# Side-chain replacements in a minibinder for a GIY-YIG domain protein

The target is a GIY-YIG domain-containing protein from Bacteroidota.

Target sequence: MLPKITFEIVTLKWQSLKYTEVGDACGVYQVYGTSPLYGIDTLLYIGRSINPKARLKDHFEFTEGALGRQPNKSCRFAEVAGELIEIVEATLIAMYKPSFNIAGLNNVEYKAKERAIYIQNHGERGMLNYENTNYYFLKPELQGKI

Starting binder: MASISRNRPRVSRKDLKRAIQFLERLLEEARRRGQEQIVEALQQILAALQEMLENHPDDDDDDASFSRIRIEVELD

The two are predicted to dock like this:
């Protein structure tokens, strides 16, 4: 089996909408709200789901959880193929480190060993930069596999 | 050898140019670090994307919910 490097270029179209209006397509999402440390309209959480409507309903309506009790929440959603939602989510979490995400950087390094990704964020992207990447392509661990 | 596959819908011309610029920055860094296999991989990727750019229709693709280009490079 020959070693391969897979490079993904993914363009996302973000929509700001009510969590009840999110459809059934697979994708990634952002949750904004009032942070105890950083104030209003702060990026609190980045997630992925094959059923984002159900997942966002849980985040917004389960007010006994840490994320759910934060006031003034809103969300943004971007559809993306199911086989990409994990690496897209991991790449975004590693870059922005939202306070309500616990796991991130190690997951991104693991995914970079298998696949390099370049993300372009369009539409109502919120705090996200235009581009994000897990460009661990240049890390020594990737060189050793080559 | 590089192979390219993409799922529809198509990446816009503007986004393709920005991806090329990003990869050119990575190529410069790989050269600076002396990472010859990575340099060769990036050169193959860039050549493929430049060809896609030259063949790209002059239109905006606003209908897509997302777009994707996947490039695989075998490092023998």
């Amino acid at each position: 089996m020959l070693p391969k490097i897979t490079f993904e270029i993914v363009t996302l179209k973000w929509q700001s909408l009510k969590y009840t209006e999110v459809g059934d397509a697979c994708g990634v999402y952002q949750v904004y709200g009032t942070s105890p440390l950083y104030g209003i309209d702060t990026l609190l959480y980045i997630g992925r789901s094959i059923n984002p409507k159900a997942r966002l309903k849980d985040h917004f309506e389960f007010t006994e959880g840490a994320l759910g009790r934060q006031p003034n929440k809103s969300c943004r959603f971007a559809e993306v193929a199911g086989e990409l939602i994990e690496i897209v989510e991991a790449t975004l979490i590693a870059m922005y480190k939202p306070s309500f995400n616990i796991a991130g950087l190690n997951n991104v390094e693991y995914k970079a060993k298998e696949r390099a990704i370049y993300i372009q964020n369009h539409g109502e992207r919120g705090m996200l930069n235009y581009e994000n990447t897990n460009y661990y392509f240049l890390k020594p661990e990737l060189q050793g596999k080559i | 050898m590089a192979s390219i596959s993409r799922n529809r819908p198509r990446v816009s011309r503007k986004d393709l140019k920005r991806a090329i610029q990003f990869l050119e920055r990575l190529l410069e860094e790989a050269r600076r670090r002396g990472q010859e296999q990575i340099v060769e991989a990036l050169q193959q990727i860039l050549a493929a994307l430049q060809e896609m750019l030259e063949n790209h229709p002059d239109d905006d693709d606003d209908d897509a919910s997302f777009s994707r280009i996947r490039i695989e490079v075998e490092l023998d």

All structures and binding effects here are computed, not measured.

## Helix 1 and the N-terminal loop

The first mutant is Asp15→Glu, in the binder's helix 1, where Asp15 hydrogen-bonds to the target's Gln120, His122 and Tyr130. What this produces is weaker predicted binding. Glu15 keeps the backbone bond to Gln120 and touches Thr11, but loses His122 and Tyr130. The extra methylene probably carries the carboxylate past its partners.

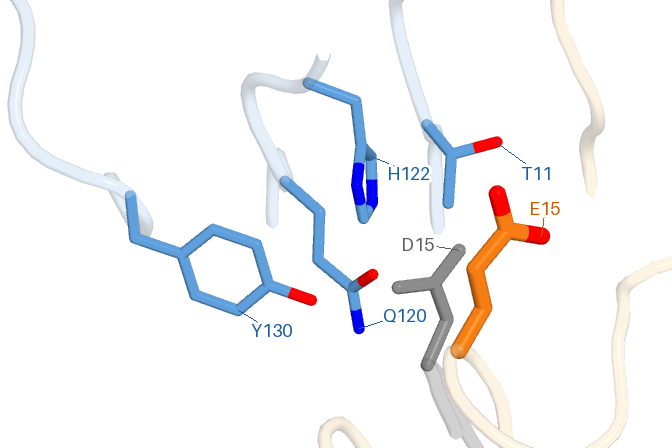
Asp15→Glu near Thr11, Gln120, His122 and Tyr130, with the old side chain gray, the new one orange and target residues blue. These views use one predicted model apiece and draw its polar contacts as dashes; the text follows the consensus of the predictions, so the two can differ.

Next is Asn7→Phe, at a binder loop residue that only grazes the target's Glu83. Predicted binding afterwards is essentially unchanged. The ring finds no lasting partner, so it presumably adds no buried surface.

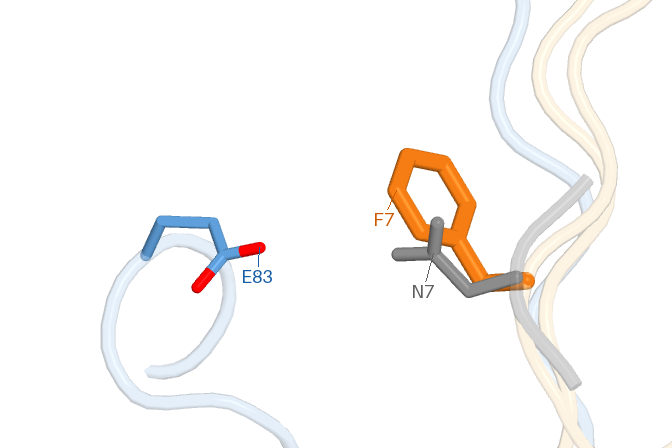
Asn7→Phe, with the target's Glu83.

Arg18→Trp replaces a helix 1 side chain lying against the target's Tyr130. This mutant looks like a worse binder in the model than the best design so far, still the starting one. Trp18 also touches Tyr130, but the binder's Phe22 trades the target's Phe7 for Glu131. The rigid indole may fit less comfortably than a flexible arginine.

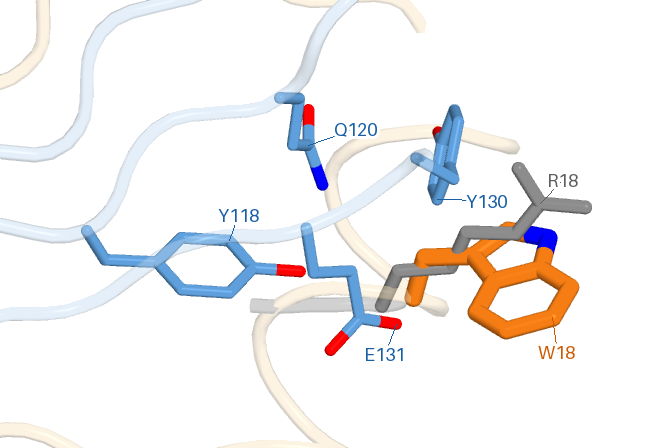
Arg18→Trp among the target's Tyr118, Gln120, Tyr130 and Glu131.

## Helix 2 and the pairing strand

Leu49→Phe enlarges a helix 2 residue resting on the target's Ile9. The change seems to do nothing for predicted binding. Phe49 reaches Phe7 as well as Ile9, which suggests room for a ring but little need for one.

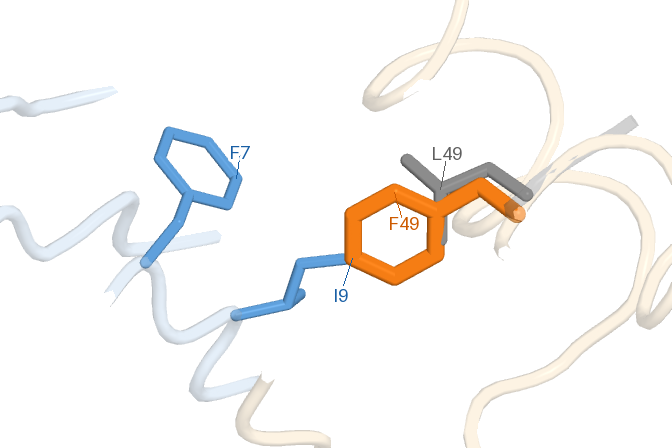
Leu49→Phe beside the target's Phe7 and Ile9.

Phe66→His lies in the binder strand that pairs with the target, where Phe66 touches the target's Glu79, Val80 and Ala81. The result is tighter predicted binding, and this becomes the best design so far. His66 keeps only Glu79 and Val80, so its own contacts don't explain the gain. Elsewhere, the binder's Leu26 meets the target's Leu138, and its Ile38 and Ile45 meet Phe137, so the helices may be seated better.

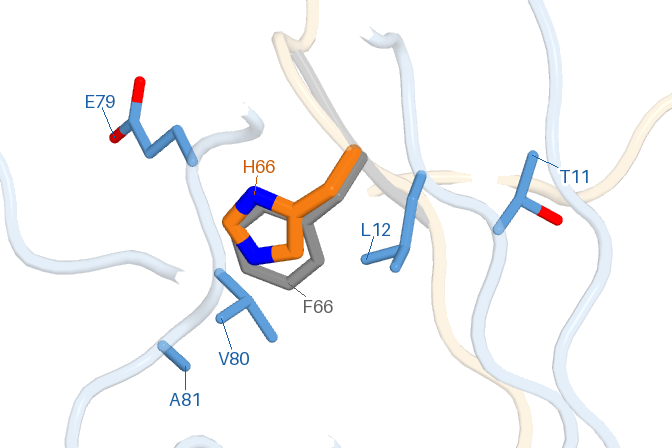
Phe66→His near the target's Thr11, Leu12, Glu79, Val80 and Ala81.

With His66 carried forward, Val73→Leu alters a strand residue whose backbone hydrogen-bonds to the target's Ile5. Computed binding stays about the same. Leu73 keeps that bond, which probably depends little on which aliphatic side chain is present.

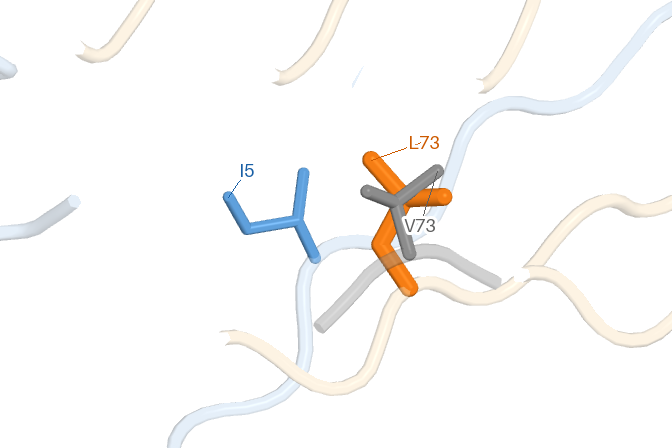
Val73→Leu opposite the target's Ile5.

## Contacts with Leu138, Ile9 and Tyr118

Arg33→Tyr replaces a helix 1 residue that leans on the target's Leu138. The mutant is predicted to be a far worse binder than the best design so far. Tyr33 makes no stable contact. Arginine's flexible aliphatic stem may reach the leucine where a stiff ring cannot, though that loss hardly explains so large a drop.

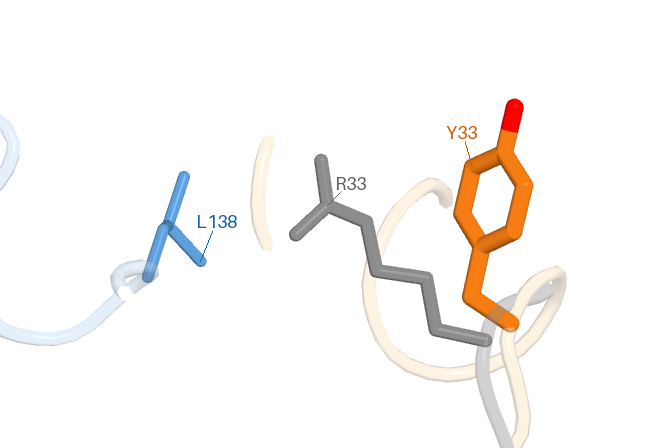
Arg33→Tyr, with the target's Leu138.

In Ile69→Tyr, the original strand residue meets the target's Ile9 through both backbone hydrogen bonding and side-chain packing. The change seems to hurt predicted binding badly. Tyr69 keeps only the backbone pairing, and the binder's helix 2 loses contact with the target's Phe137 and Ile146. The phenol is probably too bulky here and displaces that helix.

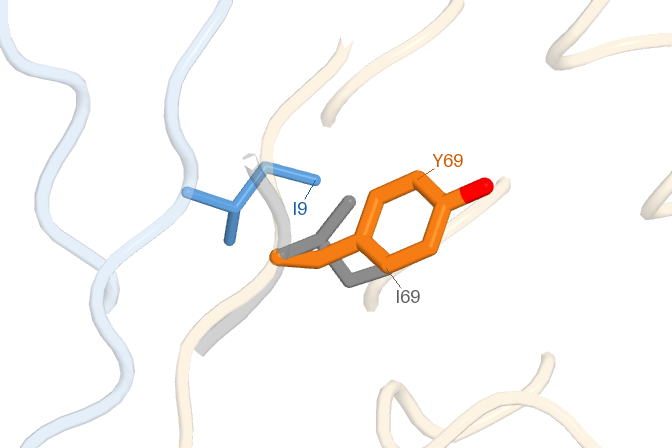
Ile69→Tyr opposite the target's Ile9.

Phe22→Asn removes a helix 1 ring that sits against the target's Tyr118 and Thr133. What it produces is much weaker predicted binding. Asn22 hydrogen-bonds to Tyr118 but loses Thr133, while the binder's Ala19 leaves Ile9 and its Ile38 and Ile45 leave Phe137. A small polar group apparently cannot replace the ring's nonpolar bulk.

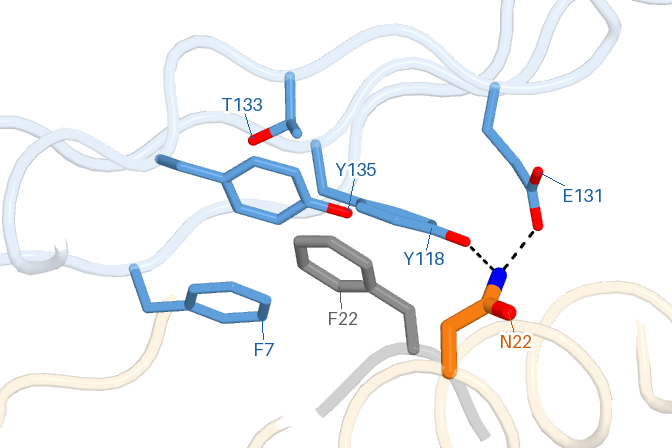
Phe22→Asn among the target's Phe7, Tyr118, Glu131, Thr133 and Tyr135.

## Helix 1 and the loop that follows it

Asp15→Ser shortens the binder residue bonded to the target's Gln120, His122 and Tyr130. Predicted binding is reduced. Ser15 bonds to Gln120 but, like glutamate, misses the other partners. This site seems to need both aspartate's length and its carboxylate.

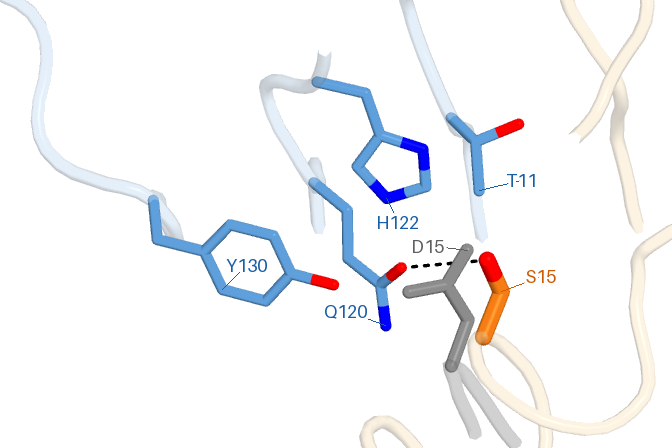
Asp15→Ser near the target's Thr11, Gln120, His122 and Tyr130.

Gln35→Leu sits in the loop between the binder's helices, where Gln35 touches and hydrogen-bonds to the target's Gln143. This mutant looks like a better binder in the model and becomes the best design so far. Leu35 gives up the bond but stays against Gln143, and the binder's Leu26 gains the target's Phe137. An exposed hydrogen bond is often worth little, and leucine may better complete the nonpolar patch nearby.

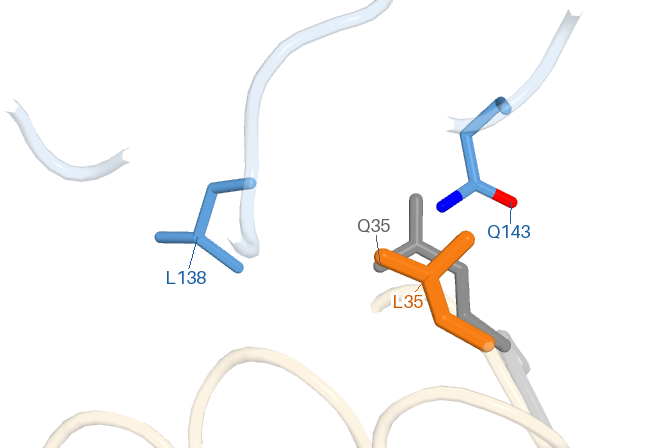
Gln35→Leu beside the target's Leu138 and Gln143.

On the design with Leu35 and His66, Arg18→Asp reverses the charge of the residue lying on the target's Tyr130. The change seems to hurt computed binding, even though Asp18 keeps the contact and adds a hydrogen bond. The contacts don't explain this. Since tryptophan also falls short, arginine's positive charge or flexible reach may matter.

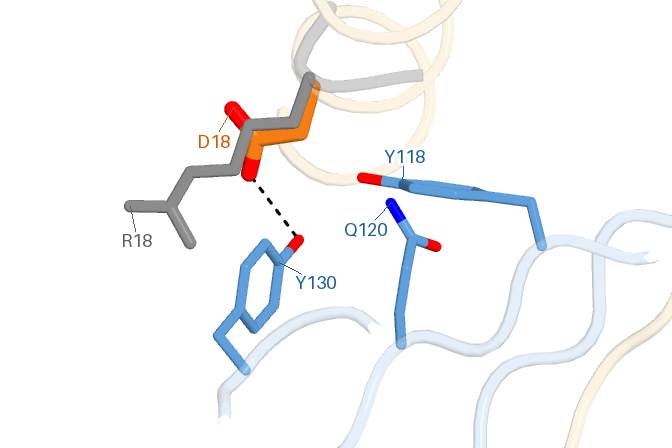
Arg18→Asp near the target's Tyr118, Gln120 and Tyr130.

Ala19→Glu replaces a helix 1 methyl group tucked against the target's Ile9 and Tyr118. It produces far weaker predicted binding. The model cannot place this binder reliably, so its contacts are unknown. A likely cause is forcing a larger, charged group into a tight, nonpolar space.

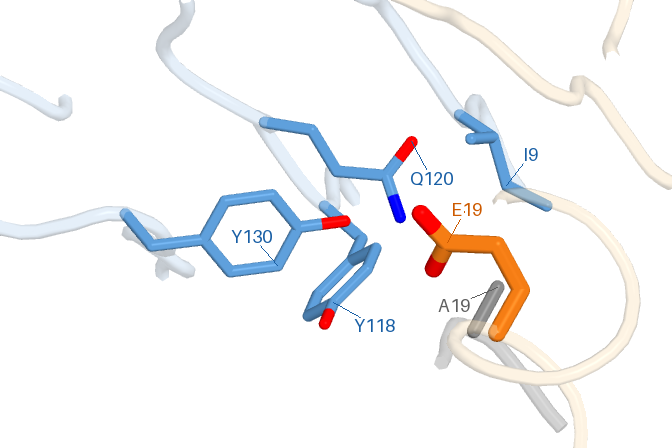
Ala19→Glu laid onto the earlier design's pose, with the target's Ile9, Tyr118, Gln120 and Tyr130.

## The N-terminal loop and position 66

Asn7→Ser returns to a binder loop residue that now has no regular target partner. Predicted binding is again about the same. Serine, like phenylalanine, stays unengaged, suggesting this position lies outside the working interface.

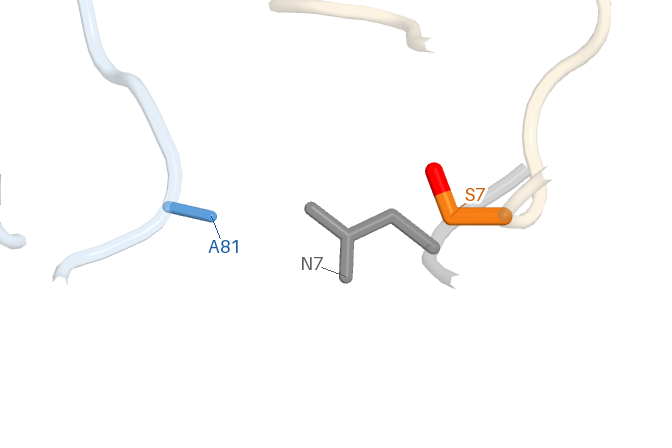
Asn7→Ser, with the target's Ala81.

His66→Phe restores the original residue where the binder's histidine touches the target's Glu79 and Val80. This mutant looks neither better nor worse in the model than the best design so far. Phe66 regains Ala81. With Leu35 present, histidine shows no clear advantage, so its earlier gain may depend on context or reflect variation between predictions.

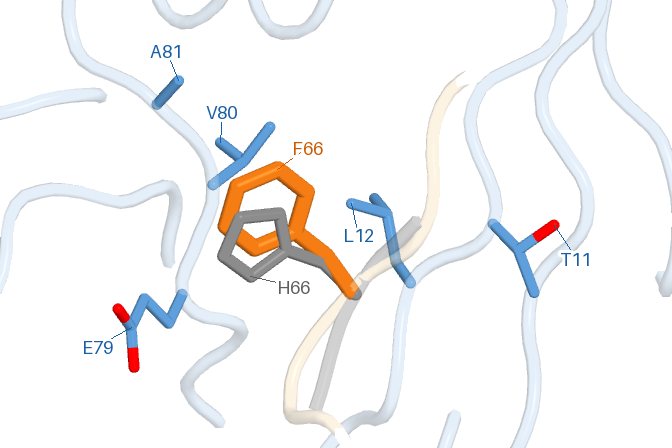
His66→Phe near the target's Thr11, Leu12, Glu79, Val80 and Ala81.

His66→Gln swaps the same ring, against Glu79 and Val80, for an amide. The change seems to do nothing to predicted binding, and histidine stays. Gln66 leaves Glu79, touches Val80 and Ala81, and hydrogen-bonds to the Ala81 backbone. This stretch of the target apparently accepts quite different side chains.

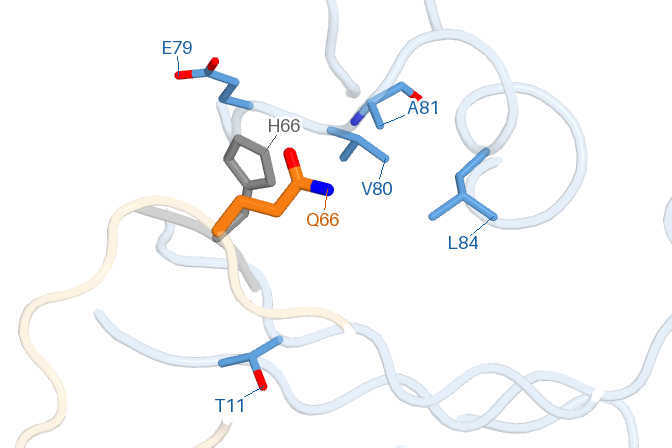
His66→Gln near the target's Thr11, Glu79, Val80, Ala81 and Leu84.

## What this target wants

The overall best design carries Gln35→Leu and Phe66→His. It has a confidently modelled interface and is predicted to bind far better than the start.

Final binder: MASISRNRPRVSRKDLKRAIQFLERLLEEARRRGLEQIVEALQQILAALQEMLENHPDDDDDDASHSRIRIEVELD

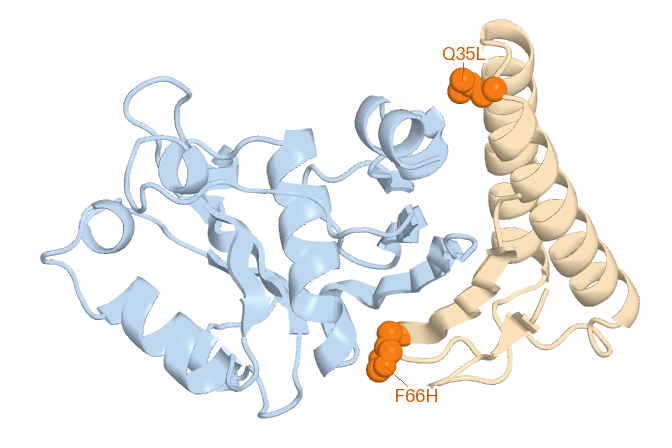
The final complex, with the target pale blue, the binder pale orange and the side chains that differ from the start as orange spheres.

The predictions favor a binder strand, roughly Ser65 to Val73, that pairs with the target's backbone from Lys13 to Ile5. Along it, the binder's Arg68 and Arg70 form salt bridges with the target's Glu8, and Arg68 also with Glu83, though neither arginine is tested here.

Beside the strand, the predictions favor closely fitted nonpolar side chains on the binder: a small Ala19 against Ile9 and Tyr118, an aromatic Phe22 against Phe7, Tyr118 and Thr133, and a branched Ile69 against Ile9. Leucine is preferred to glutamine at 35, next to the patch where the binder's Leu26, Ile38 and Ile45 cover the target's Phe137. Among polar binder residues, keep Asp15 for His122 and Tyr130, Arg18 against Tyr130, and Arg33 against Leu138.

Binder positions 7, 49, 66 and 73 tolerate the alternatives tried. The largest predicted losses, and so the things to avoid, come from a bulky charge at 19, a small polar residue at 22, and tyrosine at 33 or 69.